The target was the copper resistance protein CopC from Malikia, with this sequence: MKIKQSIVAGLLGWIALAGTVSAHEYFAPNFVLFHPWAVASQDGQTDVPVYFTTREVEEGDRLLRAYSPIAESVAFVSADTQPLEGLELKAGDGEQFFATEPHLLLKGRKQDIHWGRNYPLVLVFEKAGMMNVSISVGTP

The starting design was a 63-residue minibinder: QYEYEEMVAEYTFKDDDFTVVFKAYTIKGGEDGEYAVVVTLKDKKTGKIIGQSTEVHNIPENQ

Folding the sequences together gives this model.
């Protein structure tokens, strides 16, 4: 059963509740951000990586800051977990920001991160501005 | 559009460039664990709000 919109009568948010993950595309003026995701946290794991993809990047941009209420902070890191000042989005067909590339790191998680749930994430880009997205917890 | 019932949480992040506020609300007719999260982004240099939006999330925070 498909619930993009449930129904959803009177609702427009487009993330119908309850574990739906159908709204994984977030549109900026000059690119699409697709599928922010993470793996459920393990016992004792205080830092949790978050991954995403960009598509159809018409003009380069730079991710400057990120925030989530489920962590003390959100950092940018290299594949080797070294700090970066931001993430570059290069013009082109798109890029993956997964474990073997630069990506996001939720530092100091404040709660368990459970499979099948969605958590808030705000990204602030130099050109695109704010994007309010959800981290889907599960497999890629 | 969502009709909010009650604000149940508020989180604020501040750094040199921005103030970001997340406000979580229960939703009229919403399911357990379902919250509308309103995000406000304020540029600290100008004092102006430069972004605001709402997303619905399922956030089981009780522990």
């Amino acid at each position: 059963m498909k619930i993009k919109q449930s129904i959803v009568a009177g609702l427009l948010g487009w993330i119908a509740l309850a574990g739906t993950v159908s709204a994984h595309e977030y549109f900026a003026p000059n690119f699409v951000l697709f599928h922010p995701w993470a793996v459920a946290s393990q016992d004792g794991q205080t830092d949790v990586p978050v991954y995403f993809t960009t598509r159809e990047v018409e003009e380069g941009d730079r991710l400057l800051r990120a925030y989530s209420p489920i962590a003390e902070s959100v950092a940018f890191v290299s594949a080797d977990t070294q700090p970066l000042e931001g993430l570059e989005l290069k013009a082109g067909d798109g890029e993956q920001f997964f474990a073997t590339e630069p990506h996001l790191l939720l530092k100091g998680r404040k709660q368990d991160i459970h499979w099948g749930r969605n958590y808030p994430l705000v990204l602030v880009f130099e050109k695109a501005g704010m994007m309010n997205v959800s981290i889907s917890v599960g497999t890629p | 559009q969502y009709e909010y019932e009650e604000m149940v949480a508020e989180y604020t992040f501040k750094d040199d460039d921005f103030t970001v506020v997340f406000k979580a609300y229960t939703i009229k007719g919403g399911e357990d664990g379902e919250y509308a999260v309103v995000v406000t982004l304020k540029d600290k240099k100008t004092g102006k709000i430069i972004g605001q939006s709402t997303e619905v999330h399922n956030i089981p925070e009780n522990q």

The site lay mostly across the target's strands. Binder Tyr11, Phe13, Phe18, Val20, Phe22, Val39 and Leu41 covered a largely hydrophobic patch formed by target Tyr67, Pro69, Pro120, Val122, Val124 and Met130. At one edge, binder Asp15 and Asp17 made salt bridges with target Arg65, while at another the binder's fourth strand ran past target Asn132 and Ser134. Nothing was measured in the laboratory; all structures and outcomes here were computed.

The first trial changed binder valine 20 to threonine, serine 53 to threonine and glutamate 55 to isoleucine. Predicted affinity was much lower, so the start remained the working design. The binder shifted, and its residue 53 lost a backbone hydrogen bond to target Asn132. Binder Thr20 still met target Tyr67, but bringing a hydroxyl into that greasy patch may have been costly.

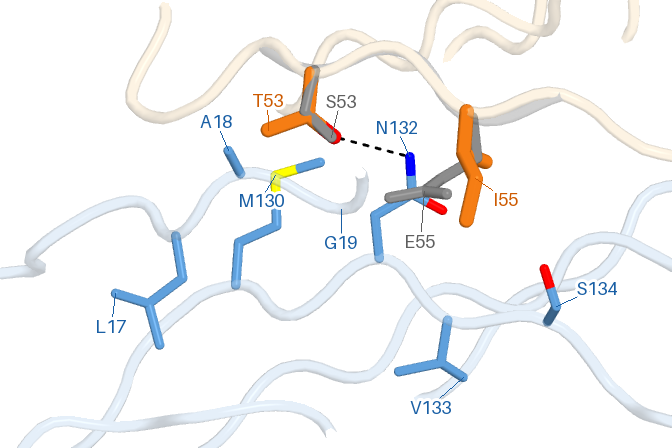
Glutamate 55 to isoleucine and serine 53 to threonine near target Met130, Asn132 and Ser134, with the old binder laid onto the new pose, old side chains gray, new ones orange and target residues blue. Each close-up shows one of several predicted models, with close polar atoms joined by dashes; the description keeps to bonds found in a majority of the models.

Trial 2 changed phenylalanine 13 to methionine and histidine 57 to valine, a pair expected to hurt. Binder Met13 did not reach target Pro69 as the ring had. Binder Val57 kept target Pro120 but gave up the histidine's packing against target Tyr119 and its hydrogen bond to Ser134.

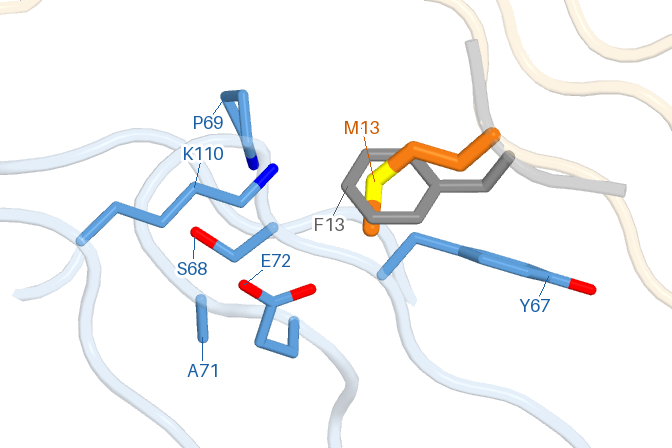
Phenylalanine 13 to methionine, beside target Tyr67, Ser68 and Pro69.

In trial 3, phenylalanine 18 to tyrosine, threonine 54 to leucine and histidine 57 to lysine left predicted affinity about the same and were not kept. Binder Tyr18 preserved the ring's contacts with target Arg65 and Val124, and binder position 54 stayed peripheral. The lysine lost the histidine's contacts, but binder Asn58 settled against target Tyr119, perhaps compensating.

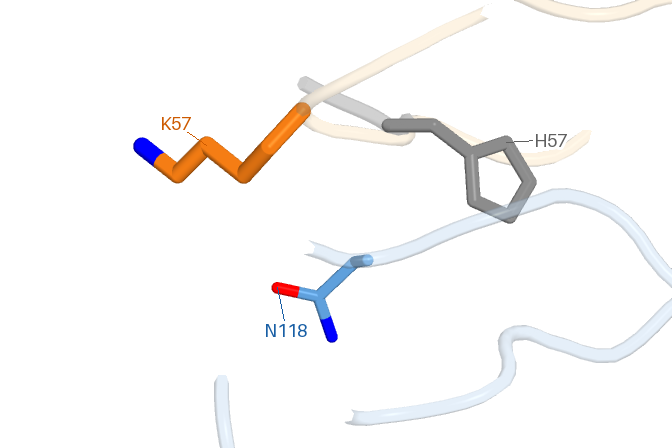
Histidine 57 to lysine near target Asn118, with the old binder laid onto the new pose.

Trial 4 combined phenylalanine 18 to glutamine, leucine 41 to phenylalanine and isoleucine 59 to leucine. Predicted affinity fell. Binder Phe41 added contacts with target Tyr67 and Val122, and binder Leu59 reached target Pro120. The glutamine, however, lost the old ring's packing against target Arg65 and Val124, which may have outweighed those gains.

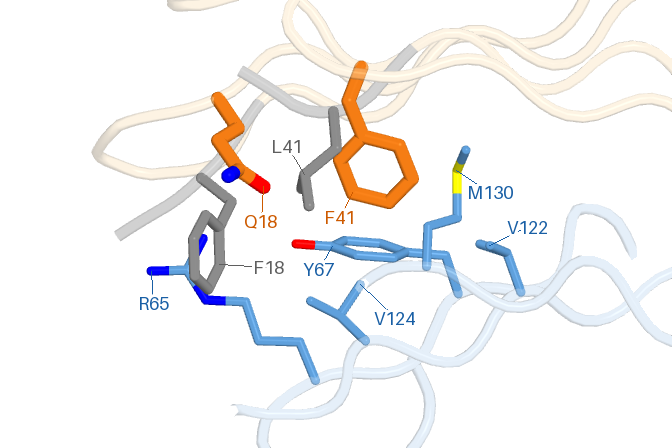
Leucine 41 to phenylalanine and phenylalanine 18 to glutamine, with target Arg65, Tyr67, Val122, Val124 and Met130.

Aspartate 15 to isoleucine and valine 39 to phenylalanine, in trial 5, were expected to hurt badly. The variant could not be placed reliably on the target, so its contacts were unknown. Isoleucine could not supply the aspartate's salt bridge to target Arg65 or its hydrogen bond to Tyr67, and a ring may have been too bulky where the valine had met target Val122 and Asn132.

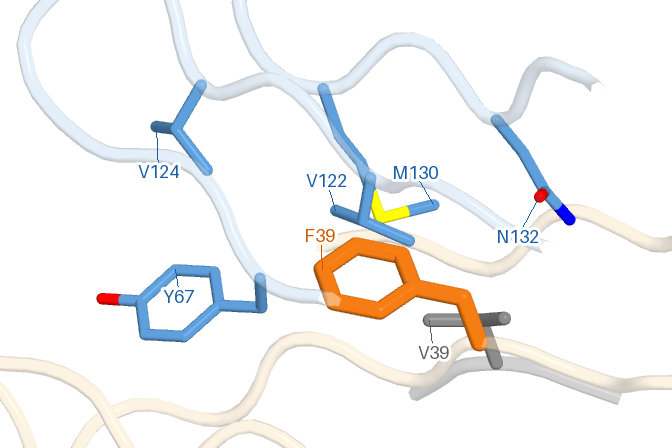
Valine 39 to phenylalanine near target Val122, Met130 and Asn132, with the variant laid onto the earlier pose.

Trial 6 changed alanine 24 to phenylalanine and glutamate 55 to asparagine. Predicted affinity was higher, and this became the working design. The alanine had made no lasting contact, whereas binder Phe24 reached target Pro69 and Pro120, and proline rings make good partners for aromatics. Binder Asn55 only brushed target Asn132, Val133 and Ser134, while binder Ser53 gained packing against that asparagine. Either substitution could have contributed.

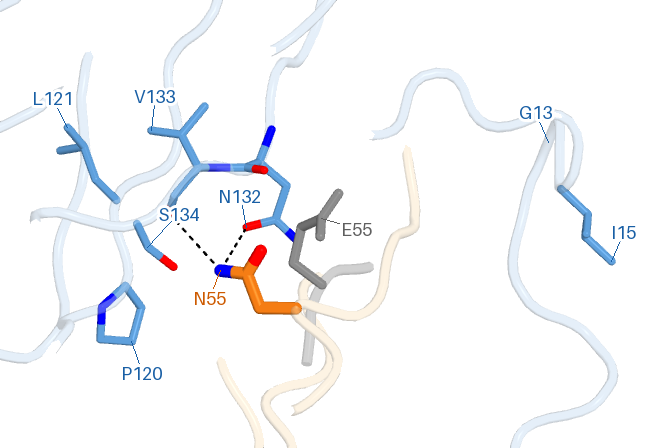
Glutamate 55 to asparagine, beside target Asn132, Val133 and Ser134.

With aspartate 15 to asparagine and phenylalanine 24 to serine, trial 7 gave far lower predicted affinity. Binder Asn15 kept a hydrogen bond to target Tyr67 but, being neutral, lost the salt bridge to Arg65. The small serine reached neither target proline. Both losses plausibly mattered.

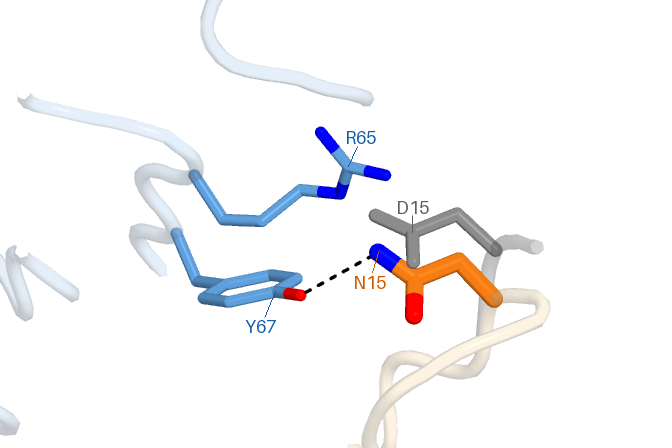
Aspartate 15 to asparagine, with target Arg65 and Tyr67.

Trial 8, glutamine 52 to valine and isoleucine 59 to tyrosine, was expected to make little difference, and the working design stood. Binder position 52 grazed target Met130 before and after, and the tyrosine lost only a glancing contact with target Asn118.

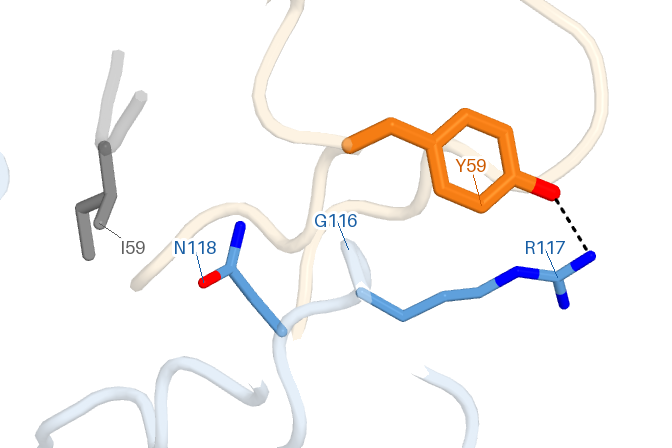
Isoleucine 59 to tyrosine near target Arg117 and Asn118, with the old binder laid onto the new pose.

Trial 9 changed glutamate 3 to serine and phenylalanine 22 to tyrosine, and predicted affinity dropped sharply. Binder position 3 had no stable contact either way. Binder Tyr22 hydrogen-bonded to the target backbone at Tyr67 and Val122, but lost target Pro120 as the pose moved. A hydroxyl in the middle of the hydrophobic patch probably cost more than its bonds repaid.

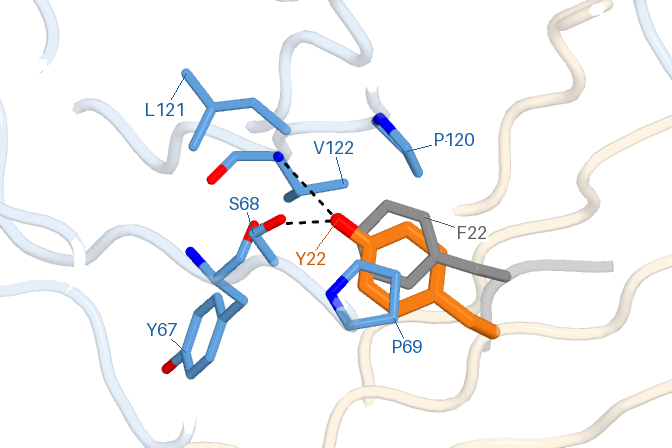
Phenylalanine 22 to tyrosine, among target Tyr67, Pro69, Pro120 and Val122.

Trial 10 brought together phenylalanine 13 to methionine, histidine 57 to valine and proline 60 to isoleucine. The set was expected to help and was carried forward. Binder Met13 again lost target Pro69. Unlike in trial 2, however, binder His57 had no steady contacts left to lose, so the valine's packing against target Tyr119 and Pro120 was a gain. Binder Ile60, replacing a by then disengaged proline, met target His114 and Arg117 and made a backbone hydrogen bond to Gln111. Binder Asn55 and Val56 also gained hydrogen bonds to target Asn132 and Ser134, respectively. The contrast with trial 2 could reflect the isoleucine, the changed background or both.

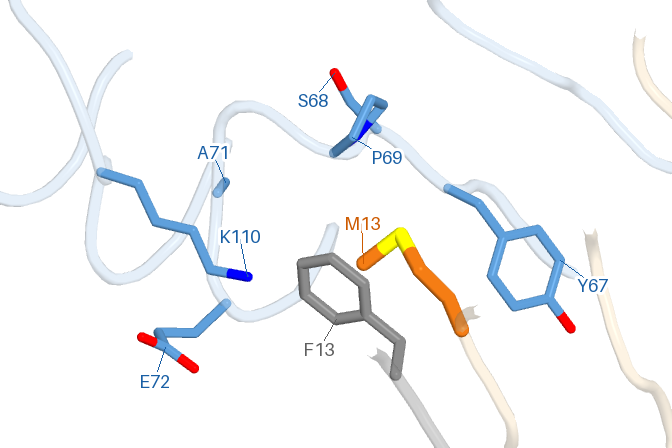
Phenylalanine 13 to methionine, with target Tyr67, Ser68 and Pro69.

Glutamate 3 to tyrosine and alanine 9 to valine, in trial 11, left predicted affinity essentially level and were not adopted. Binder Tyr3 found target Leu12, while binder position 9 stayed out of the interface. Elsewhere, a new hydrogen bond from binder Asn62 to target Asp112 may have offset binder Val57 parting from target Tyr119.

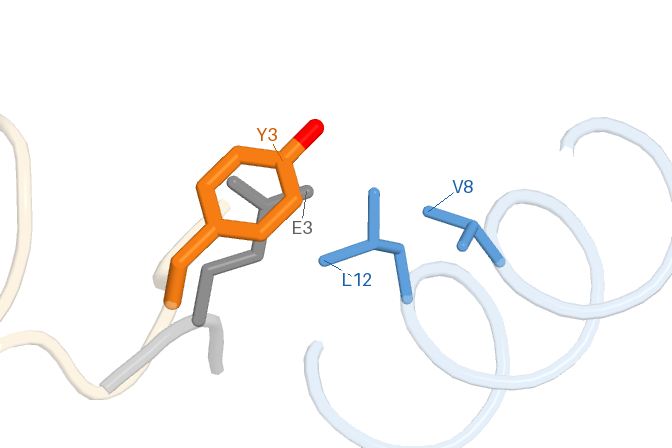
Glutamate 3 to tyrosine near target Val8 and Leu12, with the old binder laid onto the new pose.

Trial 12 changed tyrosine 11 to arginine and asparagine 55 to phenylalanine. Predicted affinity was much lower. Binder Arg11 still lay against target Pro69 but brought a positive charge near target Lys110, a likely repulsion. The phenylalanine replaced hydrogen bonds to target Asn132, Val133 and Ser134 with packing, and binder Val56 lost its backbone bond to that serine.

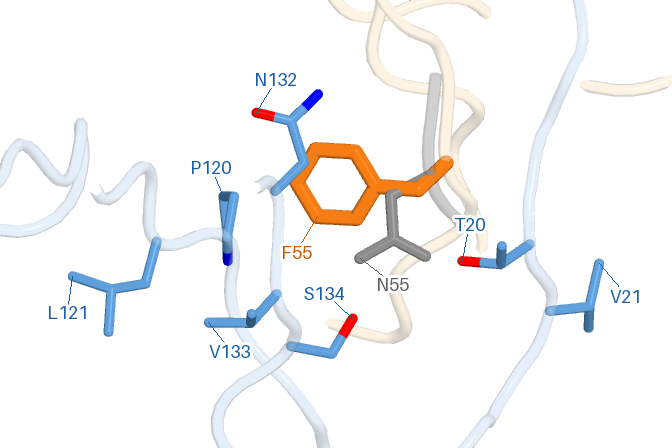
Asparagine 55 to phenylalanine, with target Pro120, Asn132, Val133 and Ser134.

In trial 13, serine 53 to threonine and asparagine 55 to glutamine were expected to hurt. Both new residues hydrogen-bonded to target Asn132, but the backbone bond at binder position 53 disappeared, as did the bonds from binder positions 55 and 56 to target Ser134. The larger side chains may have disturbed the fit between the strands.

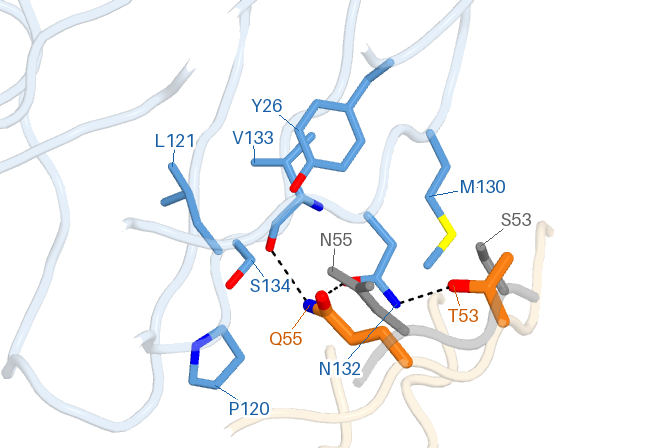
Asparagine 55 to glutamine and serine 53 to threonine, beside target Asn132, Val133 and Ser134.

Trial 14 paired asparagine 55 to histidine with valine 56 to leucine, and predicted affinity went down. Binder His55 still hydrogen-bonded to the same stretch of target, but binder Leu56 lost the backbone bond to target Ser134, and binder Val57 left target Tyr119. Keeping a polar partner for this strand was apparently not enough.

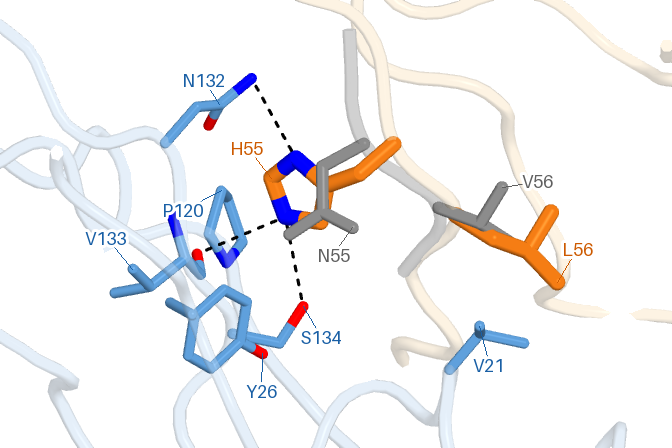
Asparagine 55 to histidine and valine 56 to leucine, near target Asn132, Val133 and Ser134.

Trial 15 changed glycine 51 to serine and glutamate 61 to leucine. Predicted affinity rose, and both substitutions entered the working design. Binder Ser51 rested against target Met130, which the glycine had only skimmed, while binder position 61 made no consistent contact before or after. As the pose adjusted, binder Val20, Val39 and Ile59 gained target Val122, Met130 and Gln111, respectively, although binder Val57 lost target Tyr119 and binder Ile60 lost target His114. The benefit may have come from this wider repacking.

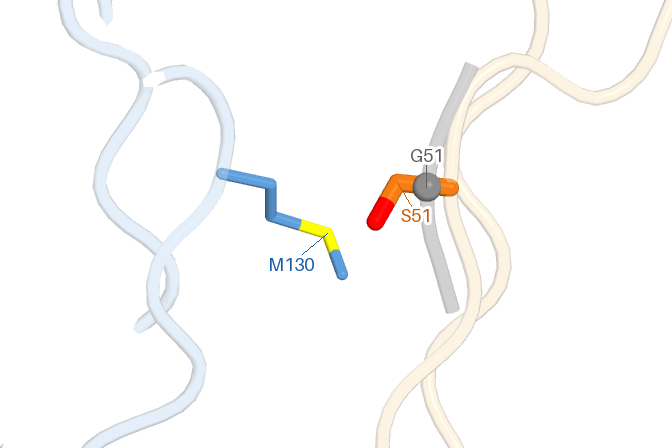
Glycine 51 to serine, beside target Met130.

Glutamine 1 to glutamate and leucine 61 to proline, in trial 16, were expected neither to help nor to hurt and were not kept. Binder Glu1 lost only faint contacts, and binder Pro61 reached target Pro69 and Ile70. The recent gains at binder Val20 and Ile59 disappeared, possibly cancelling any benefit.

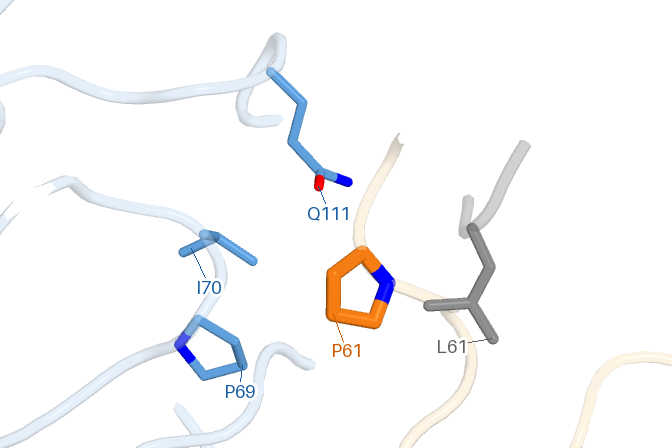
Leucine 61 to proline, with target Pro69, Ile70 and Gln111.

The best design was that of trial 15, which carried the substitutions of trials 6, 10 and 15. Its interface was confidently modelled, and its predicted affinity was far higher than the start's. Its sequence was: QYEYEEMVAEYTMKDDDFTVVFKFYTIKGGEDGEYAVVVTLKDKKTGKIISQSTNVVNIILNQ

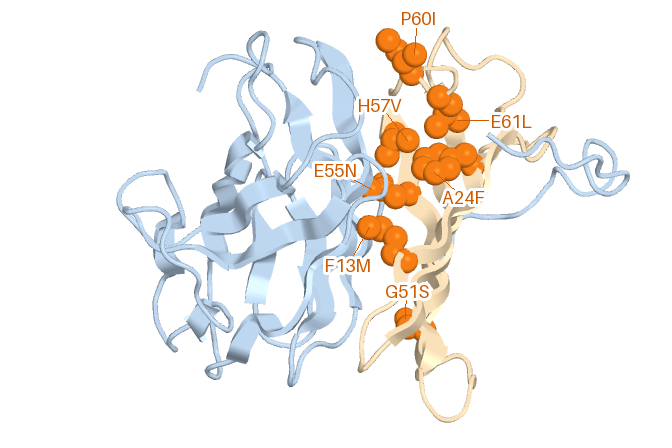
The final complex, with the target pale blue, the binder pale orange and side chains that differ from the start as orange spheres.

The predictions favored a hydrophobic binder face with polar edges, although substitutions always came in groups, so individual roles were inferred. At the centre, binder Phe18, Phe22 and Phe24 covered target Tyr67, Pro69, Pro120, Val122 and Val124, supported by aliphatic side chains at binder positions 20, 39 and 41. At one edge, acidic residues at binder positions 15 and 17 paired with target Arg65. At the other, the favored binder strand had small polar residues, with Ser51 against target Met130 and binder Ser53, Asn55 and the Val56 backbone bonding along target Asn132 to Ser134. Beyond them, the branched hydrophobic side chains of binder Val57 and Ile60 met target Pro120 and Arg117.

The predictions disfavored variants that removed the charge at binder position 15, replaced the rings at 18 or 24 with smaller polar groups, added a hydroxyl at 20 or 22, enlarged binder Ser53 or Asn55, or put a positive charge near target Lys110. New contacts counted for little when they came at the expense of the central packing or the hydrogen bonds along the strand.